Interviewer: The target is a CBS domain-containing protein from Planctomycetota: MCVGDIMNSPVHTVDMDDWLSTVKTIFDRARCHHVVVLDRSRVFGVVSDRDILRVVSPFVGNPLMERPQDVGTTRRRVHQIMSRKPTTITPDQPVAVAAARMLGERVSSLPVVDDDDALVGIVTTRDILTWAVNNNPAPPAG

The starting nanobody, numbered sequentially along its chain, is: QVQLVETGGGLVQPGGSLRLSCTASGFPDGFYNMTWYRQAPGKQRELVAVISYYSGRTNYTDSVRGRFTISRDNTKNMVYLQMNSLKPEDTAVYYCNVVGSNSWGQGTQVTVSS

In silico complex, binder last:
Amino acid sequence: MCVGDIMNSPVHTVDMDDWLSTVKTIFDRARCHHVVVLDRSRVFGVVSDRDILRVVSPFVGNPLMERPQDVGTTRRRVHQIMSRKPTTITPDQPVAVAAARMLGERVSSLPVVDDDDALVGIVTTRDILTWAVNNNPAPPAG
Amino acid sequence: QVQLVETGGGLVQPGGSLRLSCTASGFPDGFYNMTWYRQAPGKQRELVAVISYYSGRTNYTDSVRGRFTISRDNTKNMVYLQMNSLKPEDTAVYYCNVVGSNSWGQGTQVTVSS
Repeated sequence: MCVGDIMNSPVHTVDMDDWLSTVKTIFDRARCHHVVVLDRSRVFGVVSDRDILRVVSPFVGNPLMERPQDVGTTRRRVHQIMSRKPTTITPDQPVAVAAARMLGERVSSLPVVDDDDALVGIVTTRDILTWAVNNNPAPPAG
Repeated sequence: QVQLVETGGGLVQPGGSLRLSCTASGFPDGFYNMTWYRQAPGKQRELVAVISYYSGRTNYTDSVRGRFTISRDNTKNMVYLQMNSLKPEDTAVYYCNVVGSNSWGQGTQVTVSS
């Protein structure tokens, strides 16, 4: 089982000079927890929903509670908060290698790139767990 | 599964124009940046143009800047490449792609010759 078999594709991306409001919009509208940051179509960084929780007011996008100062928390560029130089992986590598890299790098996702360094997907800890459950189902409760 | 269908290629004389179209389907939520790539015989695919879903920002490789225009219709999941002032070095198979995707279409051949 290779990374390409379990990865998410396509993956949501932004440019490093995009505003955090764009990333917040992606997380609010899409079912994803990581956005890959590109510089001219090459992987430059990763932003997680946890990164957004750390810096963006929880009231942004709440029509009942949002204030102008809350909106102001989205007025930073992506490159100011992103994790830089993420470790990547290729689609032909084994799933176990992806798991080992996540543990070793203490990251919850790896952008997946092809041999030309073009982004082709993302693999996450949730994907690894889903793979593990499907290949090693829990024994019946005894 | 993302599926991509490129159309609009053909044979044109130098200085001519073509408009390529790409239909993309199979997106889970449809909020993705789109690209055009090209591949000449014996060469690697190269990026030609990118259009951002959220900002609408476009970017081009230097050799086509000012001559090619990428655009999109998000309601139809269509992407276009208007190619003007075509040169023999633009001869290639042109592919559209969803940024961050591992799926490719058949492409559409563009041939510029006198």

All structures and binding changes here are computed predictions, not experimental observations.

The first step is F31L+G100H. In CDR1, F31 rests against target R29, its backbone hydrogen-bonding to target H12. In CDR3, G100 makes backbone hydrogen bonds to target S9 and V11. Is this expected to enhance or reduce affinity?

Designer: Expected to reduce it greatly. No reliable binding arrangement emerges. Glycine lets backbones approach closely, so histidine may crowd that spot, though F31L could also contribute. The starting design remains the baseline.

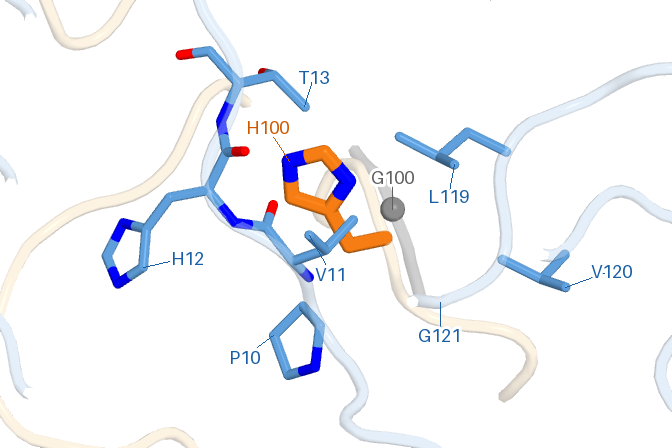
G100H overlaid on the earlier pose near target V11, L119 and V120, with the old side chain gray, the new orange and target residues blue. Only one of the repeated predictions is pictured each time, with dashes for its possible hydrogen bonds; only those that persist from model to model count as bonds in the text.

Interviewer: In D29E+R57Y, D29 hydrogen-bonds to target H12, and CDR2's R57 forms salt bridges with target D15 and D18. Is predicted binding gained or reduced?

Designer: Reduced, and the placement becomes uncertain. Tyrosine lacks the positive charge that suits those aspartates, and glutamate may overreach the histidine. Either could be responsible.

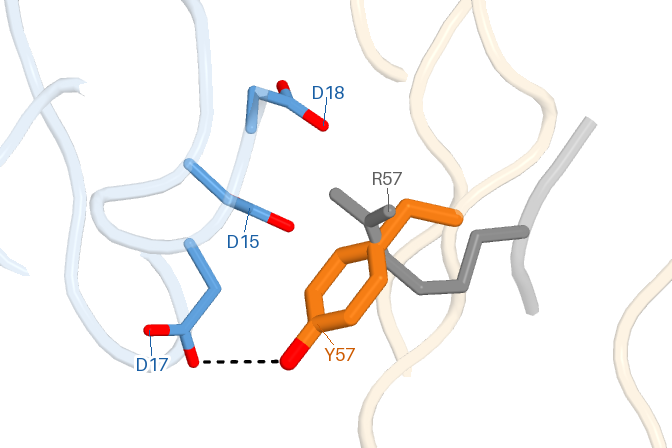
R57Y beside target D15, D17 and D18.

Interviewer: N33S+G100M changes that glycine and CDR1's N33, which hydrogen-bonds to target T13. Does it reduce predicted affinity?

Designer: Yes, sharply, with no dependable docking. Serine may fall short of the threonine, while methionine adds bulk where the backbones meet.

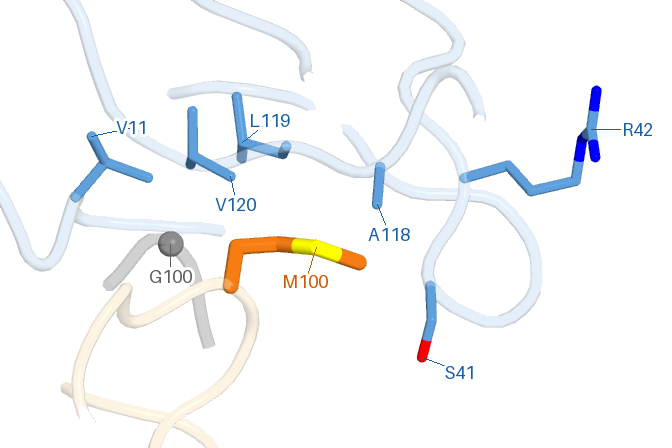
G100M with target V11, L119 and V120.

Interviewer: Y54A+S101M replaces CDR2's Y54, which lies against target helix residues T22, T25 and I26, and CDR3's S101, which grazes target S9, P10, L119 and V120. Is it predicted to undermine what the baseline does well?

Designer: Yes, it undermines it, leaving the pose unresolved. Alanine probably leaves the helix patch uncovered, though methionine may also fit poorly.

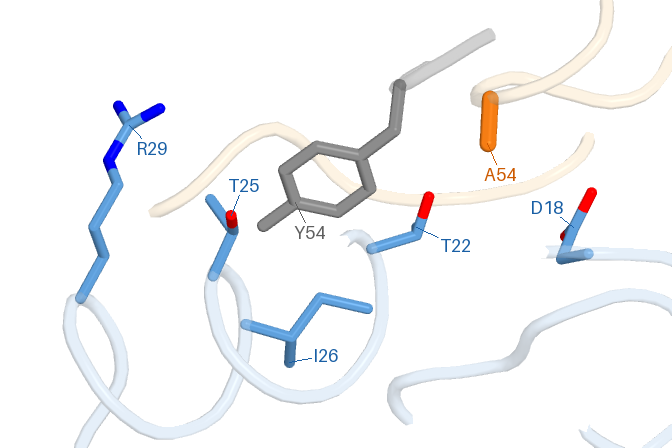
Y54A facing target T22, T25 and I26.

Interviewer: D29S+G100M alters the residues bonding to target H12 and to target S9 and V11. Should we expect enhanced or reduced affinity?

Designer: Greatly reduced, without a trustworthy pose. G100M has now fared badly with two different partners, which casts suspicion on it without isolating it.

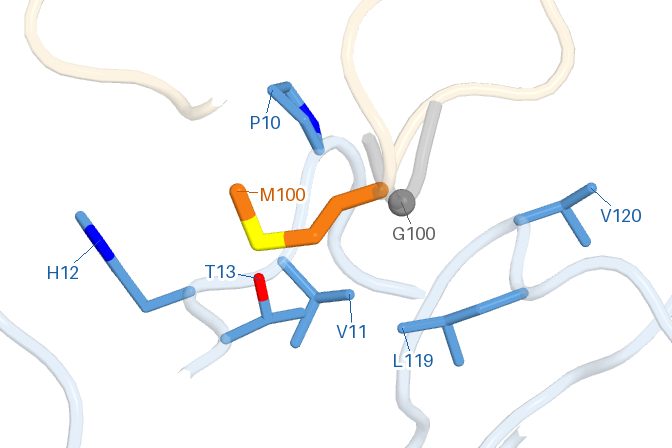
G100M overlaid on the earlier pose near target V11, T13 and L119.

Interviewer: Y32T+G100L pairs the glycine position with CDR1's Y32, whose ring covers target P10, V11 and H12. Is modelled binding gained or reduced?

Designer: Heavily reduced, and the complex is ill-defined. Threonine offers much less surface than a ring, and leucine may obstruct the backbone pairing.

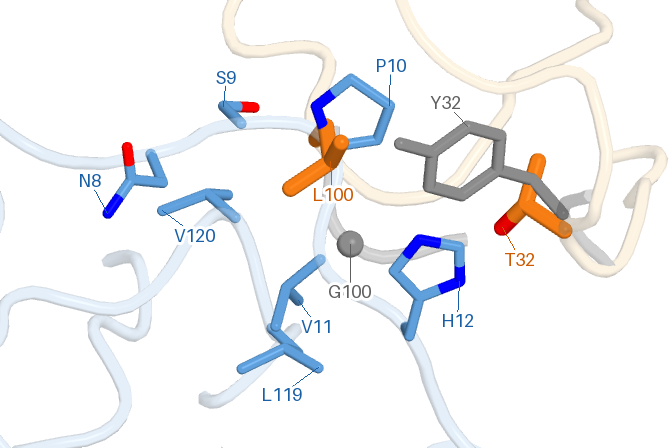
Y32T+G100L overlaid on the earlier pose around target P10, V11 and H12.

Interviewer: Y32E+G100K puts charges at those same two sites. Does that reduce predicted affinity?

Designer: Yes, severely, again with no clear placement. Burying charges against the target's proline and valine would be costly, although losing the ring or the glycine might be enough.

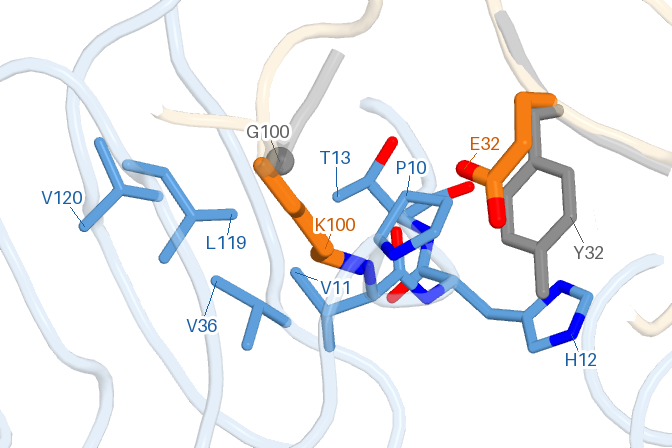
Y32E+G100K overlaid on the earlier pose near target P10, V11 and L119.

Interviewer: D29W+V99Y replaces the aspartate bonded to target H12 and CDR3's V99, which touches target T13. Is it expected to undermine the baseline's binding?

Designer: Yes, badly, and no convincing complex forms. Two large rings may not fit where small residues sat, and the aspartate's hydrogen bond is probably sacrificed. None of the substitutions so far is kept.

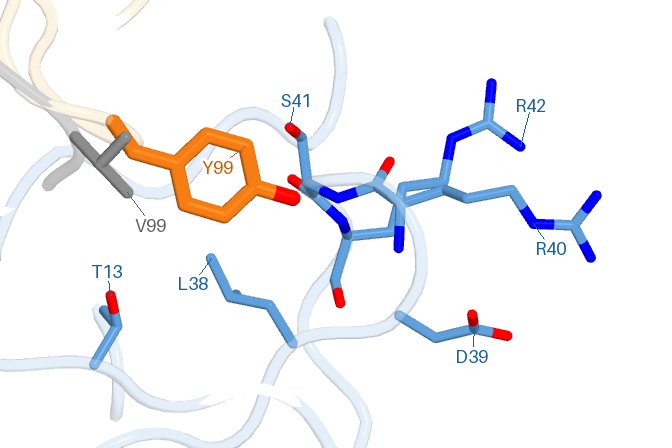
V99Y overlaid on the earlier pose near target T13 and L38.

Interviewer: Y32F+Y54F removes the hydroxyls from the ring on target P10, V11 and H12 and the ring on target T22, T25 and I26. Is it expected to be enhancing or reducing?

Designer: Expected to enhance affinity, and it becomes the baseline. Both phenylalanines keep the same partners. These patches probably want the ring itself, and shedding a hydroxyl can make burial cheaper. I can't divide the credit between them.

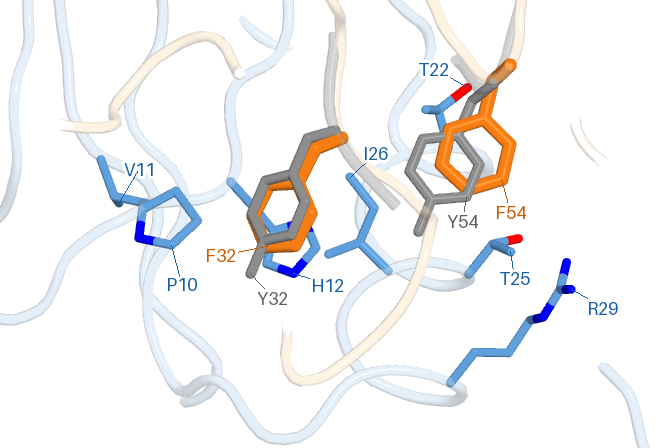
Y32F+Y54F against target P10, V11, H12, T22, T25 and I26.

Interviewer: On that baseline comes F31L+G100Q. F31 leans on target R29, and G100 still bonds to target S9 and V11. Is computed binding gained or reduced?

Designer: Much reduced, with the pose in doubt, so both are dropped. Polar glutamine does no better than the other glycine replacements, suggesting that the difficulty is having a side chain there at all.

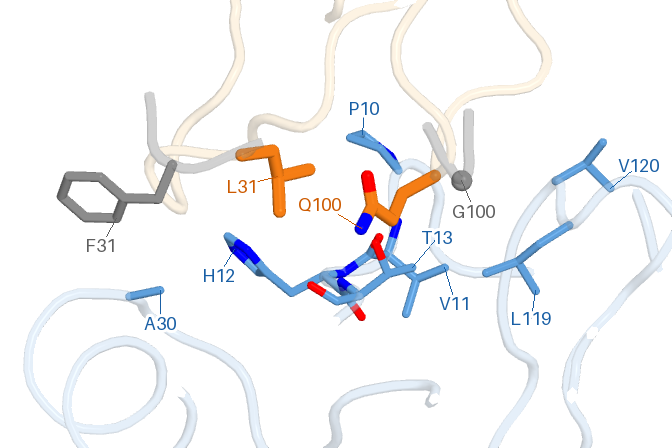
F31L+G100Q overlaid on the earlier pose near target V11, H12 and A30.

Interviewer: F31M+Y53F changes that same neighbor of target R29, plus CDR2's Y53, which only brushes that arginine. Does it reduce predicted affinity?

Designer: No, it raises it, and both join the baseline. M31 stays against target R29, while F53 has no lasting contact. Binder N33 loses its hydrogen bond to target T13, and binder V98 leaves target P10. Flexible methionine may settle better against the helix, but the contacts don't explain the gain.

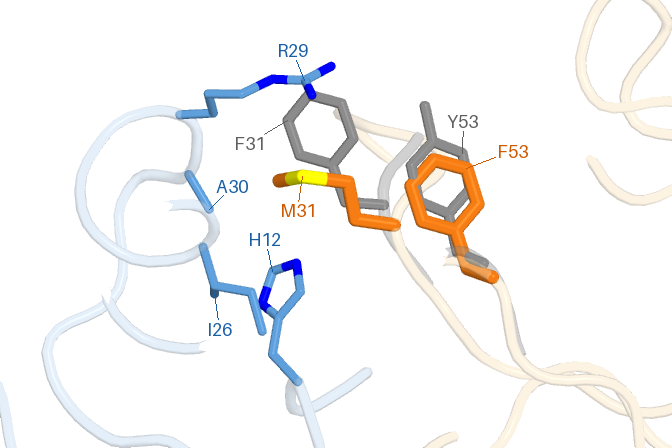
F31M+Y53F near target I26, R29 and A30.

Interviewer: Next is N33Y+S101A. N33 now just skims target T13, and S101 sits against target P10. Does the prediction show it undermining the baseline?

Designer: Yes, severely, with no settled pose, so it is discarded. Tyrosine may be too large beside the target strand, and losing serine's hydroxyl may disturb CDR3.

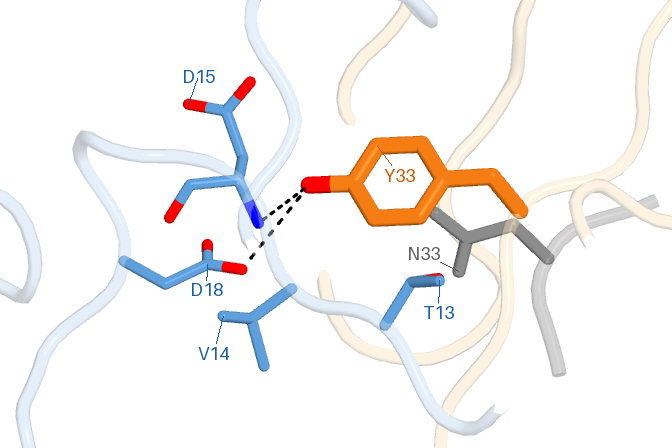
N33Y beside target T13, V14 and D15.

Interviewer: M31F+N102R restores the ring beside target R29 and changes CDR3's N102, which contacts target M7 and V120. Enhancing or reducing, by prediction?

Designer: Reducing, so the baseline stands. F31 touches target R29 and A30, and R102 keeps the asparagine's partners. Binder N33 regains hydrogen bonding to target T13, and binder V98 returns to target P10, so added contacts need not help. Arginine may suit its nonpolar neighbors poorly, or methionine may be preferable at 31.

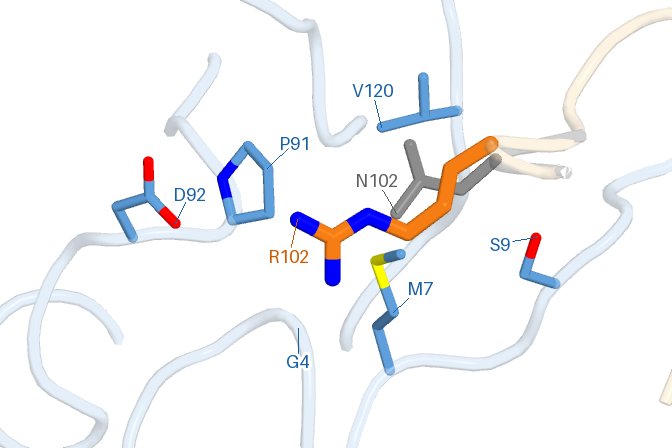
N102R near target M7 and V120.

Interviewer: M31Y+F53Y changes the methionine on target R29 and a phenylalanine with no persistent contact. Is predicted binding gained or reduced?

Designer: Reduced, and neither is kept. Y31 still meets target R29, Y53 stays clear, and binder V98 and V99 pick up target P10 and T13. Both moves from methionine to a ring accompany losses, hinting at a preference, but each comes with another substitution.

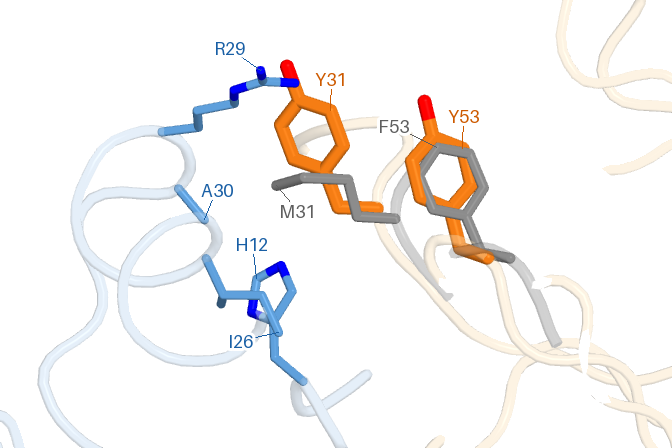
M31Y+F53Y near target H12, I26 and R29.

Interviewer: P28D+S55G alters a CDR1 proline and a CDR2 serine, neither in regular contact with the target. Does it reduce predicted affinity?

Designer: No, it raises it, and both are carried forward. Neither new residue engages the target steadily, although binder V98 regains target P10. Both substitutions give the backbone more freedom, which might help the loops seat, but the contacts alone don't account for the gain.

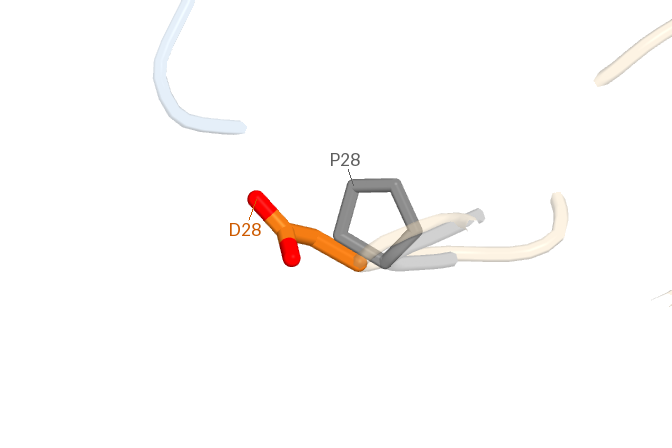
P28D, with no target residue close enough to be drawn.

Interviewer: Which design comes out best overall?

Designer: The one carrying P28D+F31M+Y32F+Y53F+Y54F+S55G, predicted to bind far better than the start and with a confidently modelled interface: QVQLVETGGGLVQPGGSLRLSCTASGFDDGMFNMTWYRQAPGKQRELVAVISFFGGRTNYTDSVRGRFTISRDNTKNMVYLQMNSLKPEDTAVYYCNVVGSNSWGQGTQVTVSS

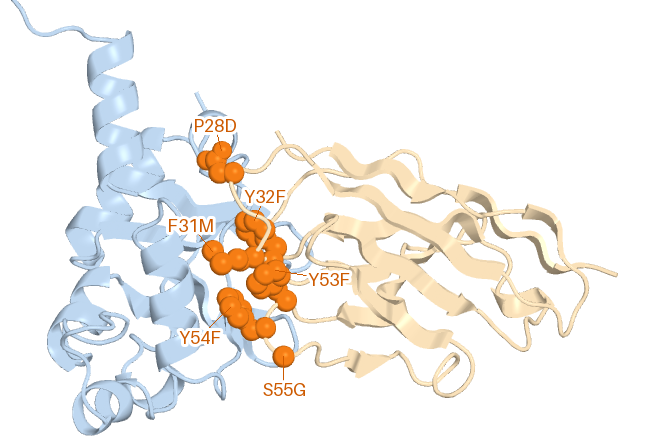
The final complex, with the target pale blue, the binder pale orange and side chains that differ from the start as orange spheres.

Interviewer: What does this target want from a binder?

Designer: The predictions favor glycine at binder position 100, with its backbone bonded to target S9 and V11. Around it, binder V2, V98 and S101 meet target P10, and binder N102 meets target V120.

They favor nonpolar side chains on two patches. Binder F32 covers target P10, V11 and H12. On the helix, binder F54 covers target T22, T25 and I26, while flexible M31 reaches target I26, R29 and A30. They also favor keeping the charged partners: binder D29 for target H12, and binder R57 for target D15 and D18.

They disfavor any tested side chain at binder position 100, losing the rings at 32 or 54, and extra bulk at 29, 33 or 99. Every substitution came in a pair, so each of these preferences is an inference.